A binder for the ArnR1-like winged helix-turn-helix domain-containing protein from Candidatus Moranbacteria faces a mixed surface. Nonpolar side chains from helices and strands lie among lysines, whose hydrocarbon stems end in a positive charge. The problem is to cover the greasy parts while leaving those charges with water or a polar partner.

Target sequence: MSTNRYSRIIAVLADTKRPLSILLLTRRVNERYLKEYAPSLVGGDVKILIAQGFIEIDDKKCFLLTSLGITCSEANGEKDRSNDRFCLV

Starting nanobody (VHH): EVQLVESGGGVVQPGGSLRLSCAASGSTISGHFMAWYRQAPGKQRELVALITDGGQIQSADSVKGRFTISRVNAKDTVYLQMNSLRPEDTALYYCYMLIIDLFDAAVYWGQGTLVTVSS

Here is the predicted structure of the unmutated complex.
């Protein structure tokens, strides 16, 4: 499993103005990073990110960053090239 | 309705062991992400260990090497084997199930089972 995918998911959620469903999140990650991830693969990553406190689920079954996730996205956004560094607190 | 029921908590001396169980009803656990969290008095709830639907495991650094999460899907039960217990492990321990599919997401929590490690 690549830590780049975690940071990509977090970056997409940080840039969106509203929570995203798993299908829309997957589509946005694939479009931004020129990938073809399956929604099930992104869903598995989201489960881990929720368990570690970076993502939460809203009352419409959509996903958004927690305060910790926002802090992590700001730290990751300072990387220029894909150093596979993921902000794990 | 989905329910998670923890058991196995109790009072134990430092260095002792306990095995927590979490039985699911109203849903199978097969195909679902499971975890244990704990909350000590005056502290925020923290992840202790997780086990993915594929059986992959991660544990918090504070318990690594001492606690082991496992699952028996045929029994709809998740376990936490806790060895070499320390006073700082004293907490209310919660079972957690996370369901994510293409169109839905749901989180379920147990009521918690108390673990007290008395010095």
């Amino acid at each position: 499993m690549s830590t780049n995918r975690y940071s990509r998911i977090i970056a997409v959620l940080a840039d969106t103005k509203r929570p995203l469903s798993i299908l829309l999140l997957t589509r946005r990650v694939n479009e931004r990073y020129l990938k073809e991830y399956a929604p099930s693969l992104v869903g598995g990553d989201v489960k881990i990110l929720i368990a570690q406190g970076f993502i939460e689920i809203d009352d419409k079954k959509c996903f958004l960053l927690t305060s910790l996730g926002i802090t992590c996205s700001e730290a990751n956004g300072e990387k220029d090239r894909s150093n596979d560094r993921f902000c794990l607190v | 309705e989905v329910q998670l029921v923890e058991s196995g908590g109790g009072v134990v001396q430092p260095g002792g062991s306990l095995r927590l169980s979490c039985a699911a009803s109203g849903s199978t656990i097969s195909g679902h992400f499971m975890a244990w969290y704990r909350q000590a008095p005056g502290k925020q709830r923290e992840l202790v260990a997780l086990i993915t639907d594929g059986g992959q495991i991660q544990s918090a650094d504070s318990v690594k090497g001492r606690f082991t999460i496992s699952r028996v899907n045929a029994k709809d039960t998740v376990y936490l084997q806790m060895n070499s217990l320390r006073p700082e492990d004293t907490a209310l321990y919660y079972c957690y199930m996370l369901i994510i599919d293409l169109f839905d997401a749901a989180v379920y929590w147990g009521q918690g089972t108390l673990v007290t490690v008395s010095s």

Numbering is sequential along each chain, with no antibody scheme applied. Every structure and every effect on binding described here comes from computation, not experiment. Mutations are always in the binder, and each mutant is built from, and compared with, the best design so far.

## Mutant 1: Phe33 and Ile100

Phe33Tyr alters a CDR1 ring resting on target Lys47, Ile48 and Ala51, while Ile100Phe enlarges a CDR3 residue touching target Val46, Lys47 and Phe63. The pair is computed to be unfavorable. Phe100 reaches more of the target, but Tyr33 leaves Ala51 and binder Asp53 loses its salt bridge to Lys47. The added bulk may disturb the fit around that lysine.

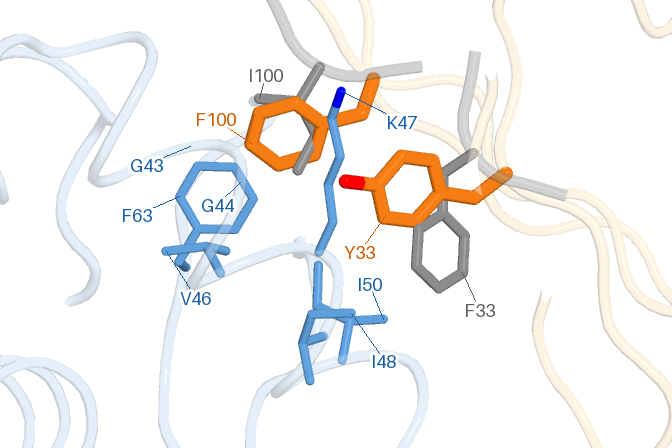
Ile100Phe and Phe33Tyr near target Val46, Lys47, Ile48 and Phe63, with old side chains gray, new ones orange and target residues blue. Throughout, dashed lines are the polar contacts of just the one model drawn; the text follows the consensus of the predictions, so the two can differ.

## Mutant 2: Leu98 and Phe103

In CDR3, Leu98Trp replaces a contact with target Lys47 and Ile50, and Phe103Trp one with target Leu23. This is expected to be a much weaker binder. No reliable pose emerges, perhaps because one or both indole rings are too large.

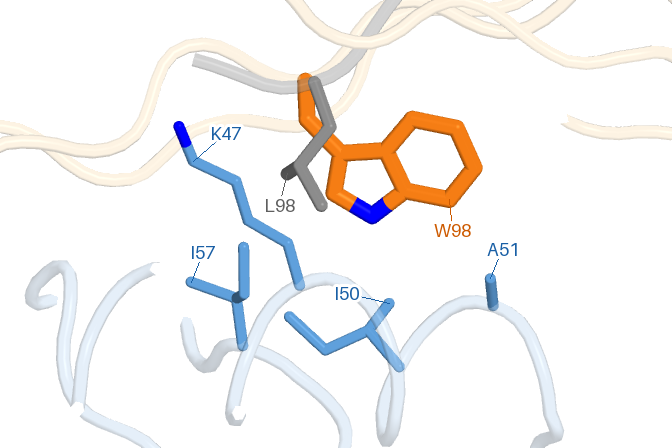
Leu98Trp near target Lys47, Ile50, Ala51 and Ile57.

## Mutant 3: Phe33 and Ala105

Phe33Glu puts a charge where the ring meets target Lys47, Ile48 and Ala51. Ala105Trp enlarges a CDR3 residue that sits against target Ile57, Lys61 and Phe63, with a backbone hydrogen bond to Lys61. The modelled interaction gets far weaker, and the placement becomes uncertain. A buried carboxylate or a crowded indole could be responsible.

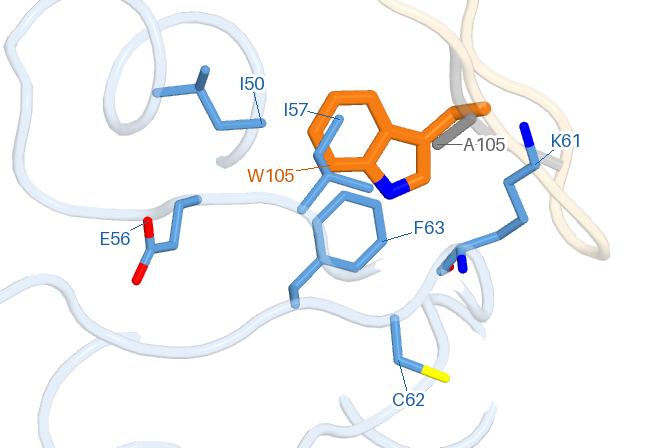
Ala105Trp, laid onto the earlier pose, near target Ile57, Lys61 and Phe63.

## Mutant 4: Leu50 and Ile100

Leu50Val shortens a CDR2 residue grazing target Ala51, and Ile100Phe again puts a ring by target Val46, Lys47 and Phe63. Together they are predicted to impair binding severely. No dependable model of the complex results, though both mutants with Phe100 fare poorly, which casts suspicion on the ring.

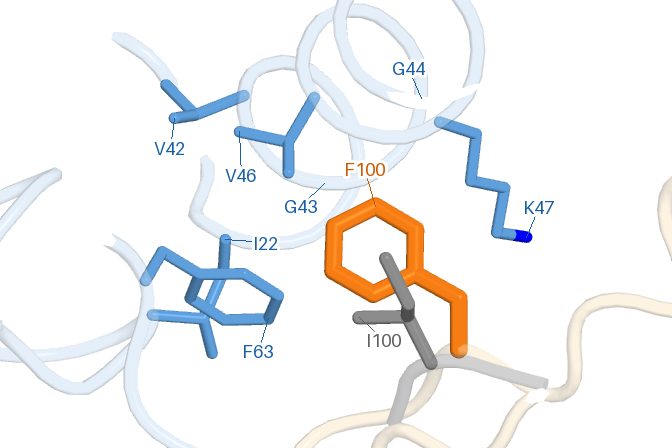
Ile100Phe, laid onto the earlier pose, near target Val46, Lys47 and Phe63.

## Mutant 5: Ile100 and Asp101

Ile100Asn makes the contact with target Val46, Lys47 and Phe63 polar, and Asp101Asn neutralizes a CDR3 neighbor that brushes target Ile22. These mutations are expected to hurt greatly. The pose is unresolved, but an amide would probably shed water here without finding hydrogen bonds in return.

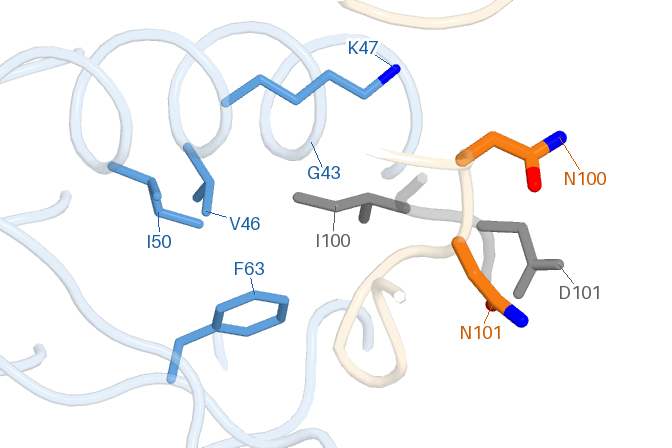
Ile100Asn and Asp101Asn, laid onto the earlier pose, near target Val46, Lys47 and Phe63.

## Mutant 6: Leu102 and Asp104

In CDR3, Leu102Met changes the residue on target Pro39, and Asp104Tyr removes the acid paired with target Lys61. The modelled interaction gets weaker. Met102 lies on target Leu23 instead, and Tyr104 finds no lasting partner. The missing salt bridge is a plausible cause.

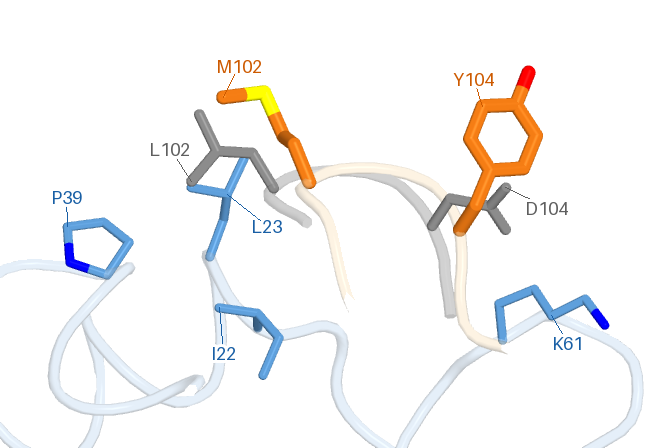
Leu102Met and Asp104Tyr with target Ile22, Leu23, Pro39 and Lys61.

## Mutant 7: Asp101 and Val107

Asp101Thr and Val107Ala alter CDR3 residues that only skim target Ile22 and Ile57, respectively. The pair is predicted to improve binding, and both mutations are carried forward. Thr101 still skims Ile22, Ala107 makes no steady contact, and binder Asp53 loses its salt bridge to target Lys47. These contacts do not explain the gain.

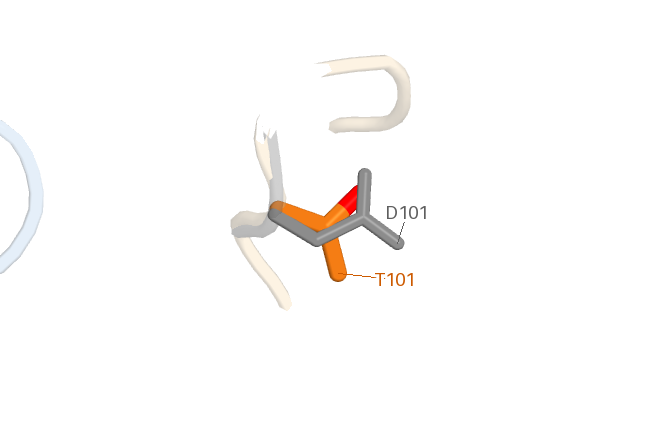
Asp101Thr, with no target residue close enough to be drawn.

## Mutant 8: Phe33 and Tyr96

Phe33Leu trims the side chain on target Lys47, Ile48 and Ala51, while Tyr96His changes a CDR3 residue at the fringe of target Ile50. The result is computed to be favorable, and both are kept. Leu33 retains Lys47 and Ile48, and His96 stands clear of the target.

Elsewhere, the backbone of binder Gly31 gains a hydrogen bond to Lys47, binder Thr52 takes over from binder Leu50 against Ile48, and framework Leu47 moves from target Ala51 to Gln52. A smaller residue 33 may let the loops settle closer, although its effect is not isolated.

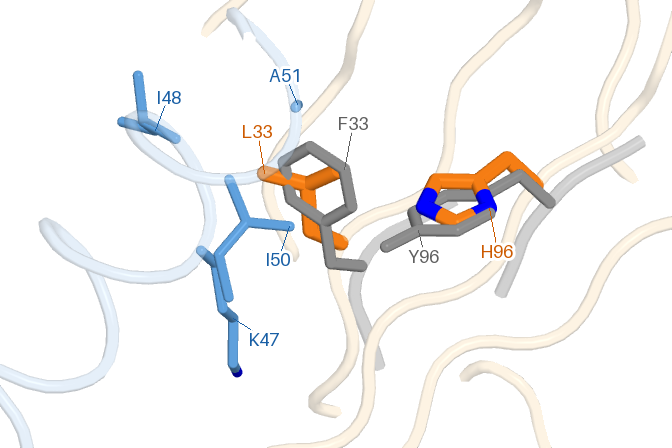
Phe33Leu and Tyr96His near target Lys47, Ile48, Ile50 and Ala51.

## Mutant 9: Leu98 and Ala106

Leu98Ala cuts back the side chain on target Lys47 and Ile50, and Ala106Pro stiffens CDR3 where it grazes target Ile57. A far weaker binder is expected. No trustworthy pose is found; alanine may leave a cavity, or proline may distort the loop.

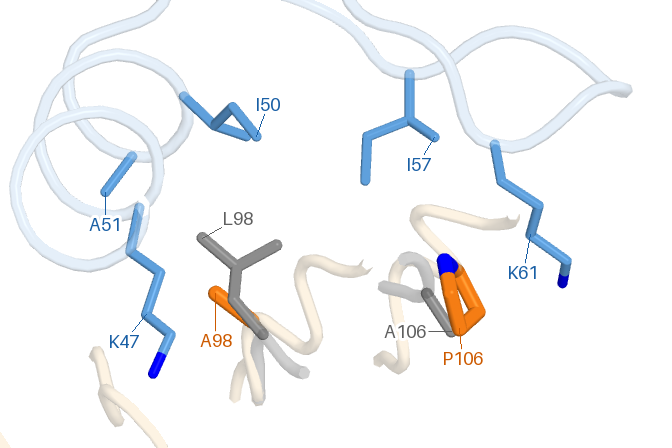
Leu98Ala and Ala106Pro, laid onto the earlier pose, near target Lys47, Ile50 and Ile57.

## Mutant 10: Ile100 and Ala106

Ile100Val removes a carbon beside target Val46, Lys47 and Phe63, and Ala106Gly removes one near target Ile57. Predicted binding is essentially unchanged, and neither is adopted. Val100 trades Val46 for target Ile22 and Gly43. Binder Asp53 regains its salt bridge while binder Leu47 leaves target Gln52, so small gains and losses may cancel.

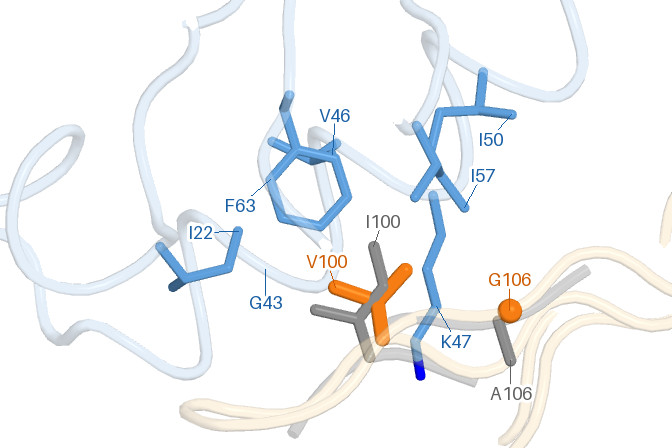
Ile100Val and Ala106Gly near target Ile22, Gly43, Lys47, Ile57 and Phe63.

## Mutant 11: His32 and Leu98

His32Asn changes a CDR1 residue in light contact with target Lys47, and Leu98Val shortens the one lying on Lys47 and Ile50. This combination is expected to help, and it becomes the best design so far. Both new residues keep the same partners. Compact valine may fit more easily, but the contacts reveal no clear cause.

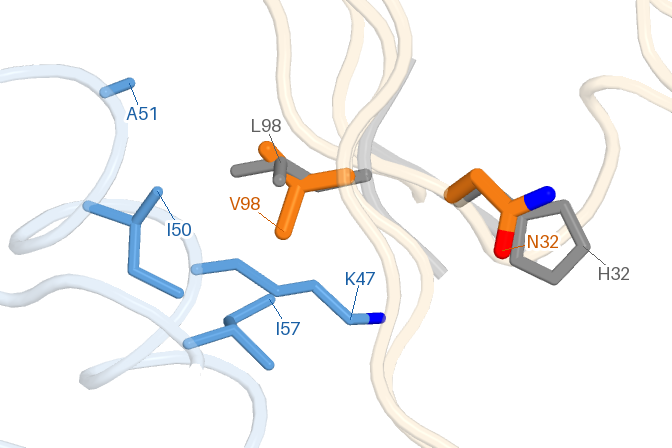
Leu98Val and His32Asn near target Lys47, Ile50 and Ala51.

## Mutant 12: Val98 and Asp104

Val98Leu restores leucine against target Lys47 and Ile50, while Asp104His replaces the partner of target Lys61. The pair is computed to be highly unfavorable. Leu98 keeps those contacts and binder Ala105 gains a backbone hydrogen bond to Lys61, but His104 disengages. Since earlier designs accommodate Leu98, losing the acid probably accounts for much of the decline.

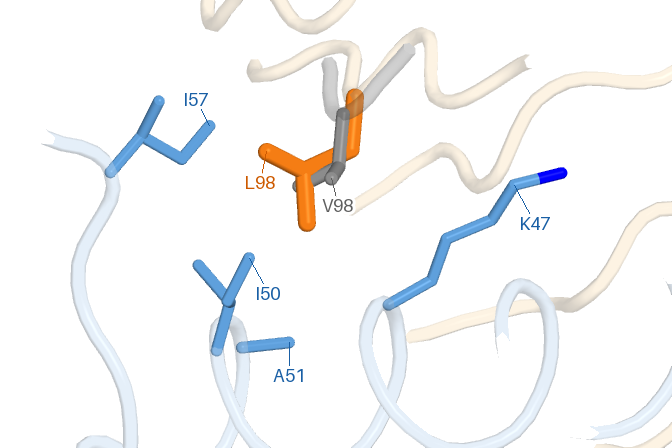
Val98Leu near target Lys47, Ile50 and Ala51.

## Mutant 13: Asp53 and Ile100

Asp53Asn neutralizes a CDR2 residue now paired again with target Lys47. Ile100Leu moves the branch point of a side chain touching target Ile22, Val46, Lys47 and Phe63. The modelled interaction gets much weaker. The pose shifts: Asn53 has no stable partner, Leu100 lands on target Gln52, and binder Tyr37, Leu102 and Asp104 lose their packing. Either charge or shape may have helped hold the original orientation.

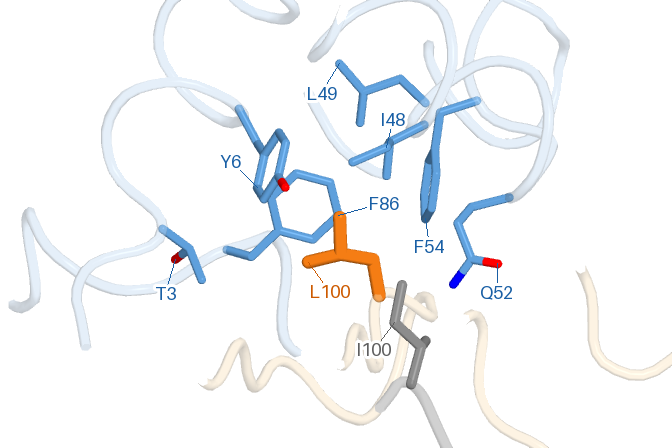
Ile100Leu, with the old binder laid onto the new pose, near target Ile48, Leu49, Gln52 and Phe54.

## Mutant 14: Leu33 and Leu50

Leu33Tyr puts a ring by target Lys47 and Ile48, and Leu50Phe adds another where leucine skims target Ile48 and Ala51. They are predicted to impair binding sharply. Phe50 meets Ile48, but binder Tyr33 and Thr52 lose it, and binder Leu47 leaves target Gln52. The rings appear to displace useful packing.

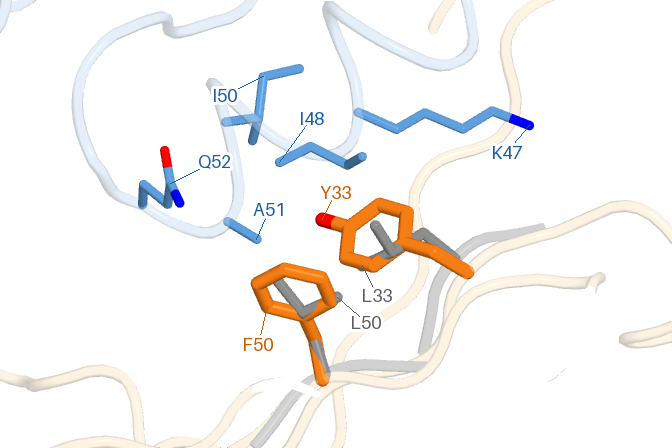
Leu33Tyr and Leu50Phe near target Lys47, Ile48, Ala51 and Gln52.

## Mutant 15: Gln56 and Ile100

Gln56Asn shortens a CDR2 residue with no regular target contact, and Ile100Val trims the one on target Ile22, Val46, Lys47 and Phe63. The modelled interaction stays about the same, so neither is kept. Asn56 remains free, and Val100 exchanges Val46 for target Gly43. Valine, branched at the beta carbon like isoleucine, again seems an adequate substitute.

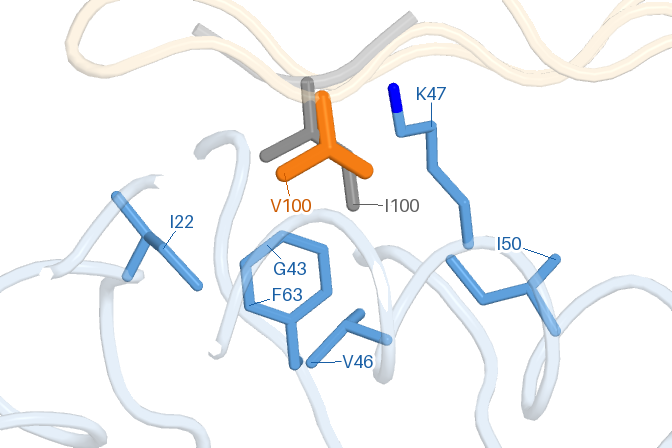
Ile100Val near target Ile22, Gly43, Val46, Lys47 and Phe63.

## Mutant 16: Leu33 and Gln58

Leu33Glu brings an acid to target Lys47 and Ile48, while Gln58Leu removes a CDR2 hydrogen bond to target Gln52. The mutations are expected to hurt badly. The binder cannot be placed with confidence. Each swap plausibly mismatches its surroundings, with charge against hydrocarbon and hydrocarbon against an amide.

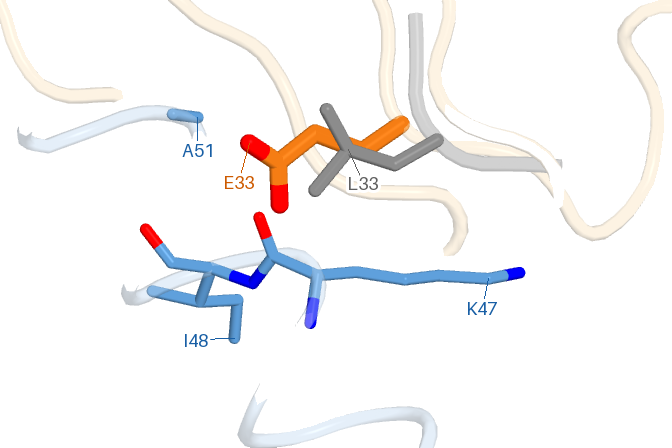
Leu33Glu near target Lys47, Ile48 and Ala51.

## Mutant 17: Leu50 and Ile100

Leu50Trp enlarges a marginal contact with target Ile48 and Ala51, and Ile100Thr introduces a hydroxyl among target Ile22, Val46, Lys47 and Phe63. This is expected to be a much weaker binder. No convincing pose forms. Threonine has nearly the shape of the tolerated valine, so its polarity or the bulk of tryptophan is the likelier fault.

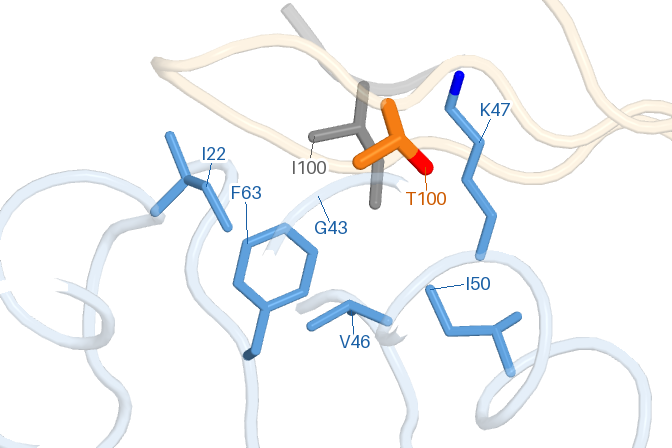
Ile100Thr, laid onto the earlier pose, near target Ile22, Val46, Lys47 and Phe63.

## Mutant 18: Ile100 and Ala106

Ile100Leu reshapes the contact with target Ile22, Val46, Lys47 and Phe63, and Ala106Ile adds bulk beside target Ile57. The combination is computed to be strongly unfavorable. Leu100 swaps Val46 for target Gly43, Ile106 only brushes target Ile57 and Lys61, and binder Asp104 stops packing against Lys61. Val100 makes the same swap harmlessly, so leucine's shape or crowding at 106 may matter more.

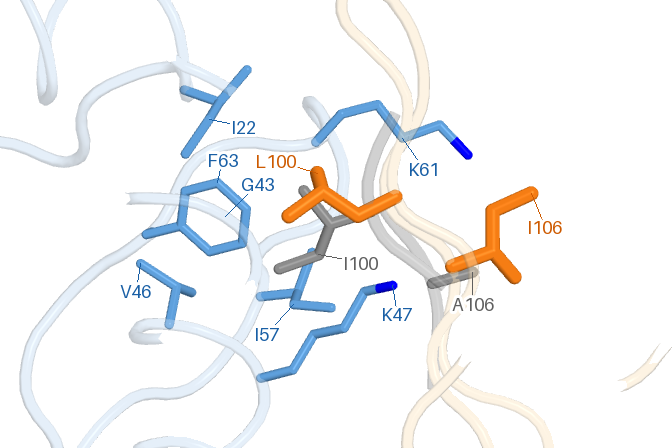
Ile100Leu and Ala106Ile near target Ile22, Lys47, Ile57, Lys61 and Phe63.

## Mutant 19: Val98 and Ala105

Val98Ile adds a carbon against target Lys47 and Ile50, and Ala105Tyr places a ring against target Ile57, Lys61 and Phe63. A large loss of binding is predicted. Ile98 also reaches target Ala51, and Tyr105 hydrogen-bonds to the backbone of target Ile22, yet binder Asp104 loses both its packing and its salt bridge with Lys61. The new contacts apparently fail to repay that loss.

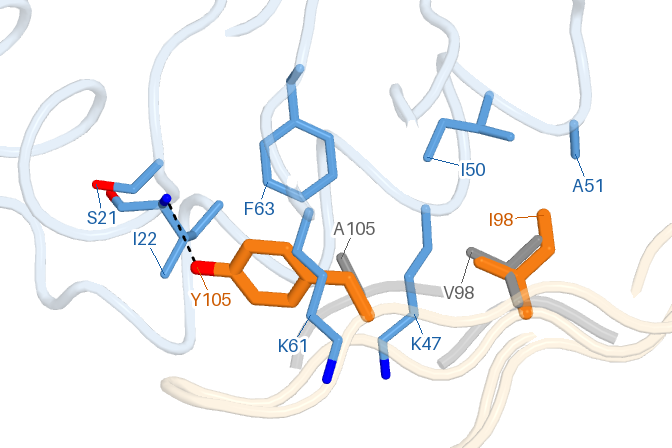
Ala105Tyr and Val98Ile near target Ile22, Lys47, Ile50, Lys61 and Phe63.

## What this target wants

The best design overall is mutant 11, carrying His32Asn, Phe33Leu, Tyr96His, Leu98Val, Asp101Thr and Val107Ala. It is expected to be a far stronger binder than the starting nanobody, and its interface is modelled with confidence.

Final sequence: EVQLVESGGGVVQPGGSLRLSCAASGSTISGNLMAWYRQAPGKQRELVALITDGGQIQSADSVKGRFTISRVNAKDTVYLQMNSLRPEDTALYYCHMVIITLFDAAAYWGQGTLVTVSS

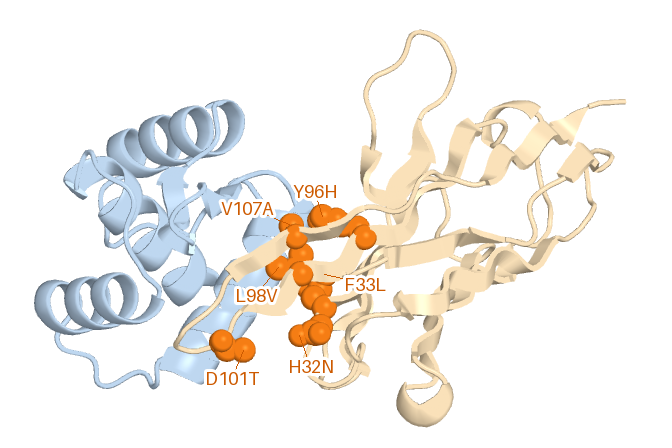
The final complex, with the target pale blue, the binder pale orange and side chains that differ from the start as orange spheres.

The predictions favor modest aliphatic side chains around target Lys47: leucine at binder position 33, valine at 98, and isoleucine or valine at 100. Binder Ala105 fits against target Ile57, Lys61 and Phe63, while Leu102 covers target Leu23 and Pro39.

Polar partners complete the modelled interface. Binder Asp104 pairs with target Lys61, and every mutant that replaces it fares worse. Asp53 pairs with target Lys47, though that bridge comes and goes. Binder Gln58 hydrogen-bonds to target Gln52, framework Tyr37 to the backbone of target Ala51, and the backbone of Gly31 to target Lys47.

The predictions disfavor introducing aromatic rings at binder positions 50, 98, 100 and 105, tyrosine or glutamate at 33, and leucine or polar residues at 100. Because mutations come in pairs, these preferences are inferences, but they agree in favoring a close fit with satisfied lysines over a larger area of contact.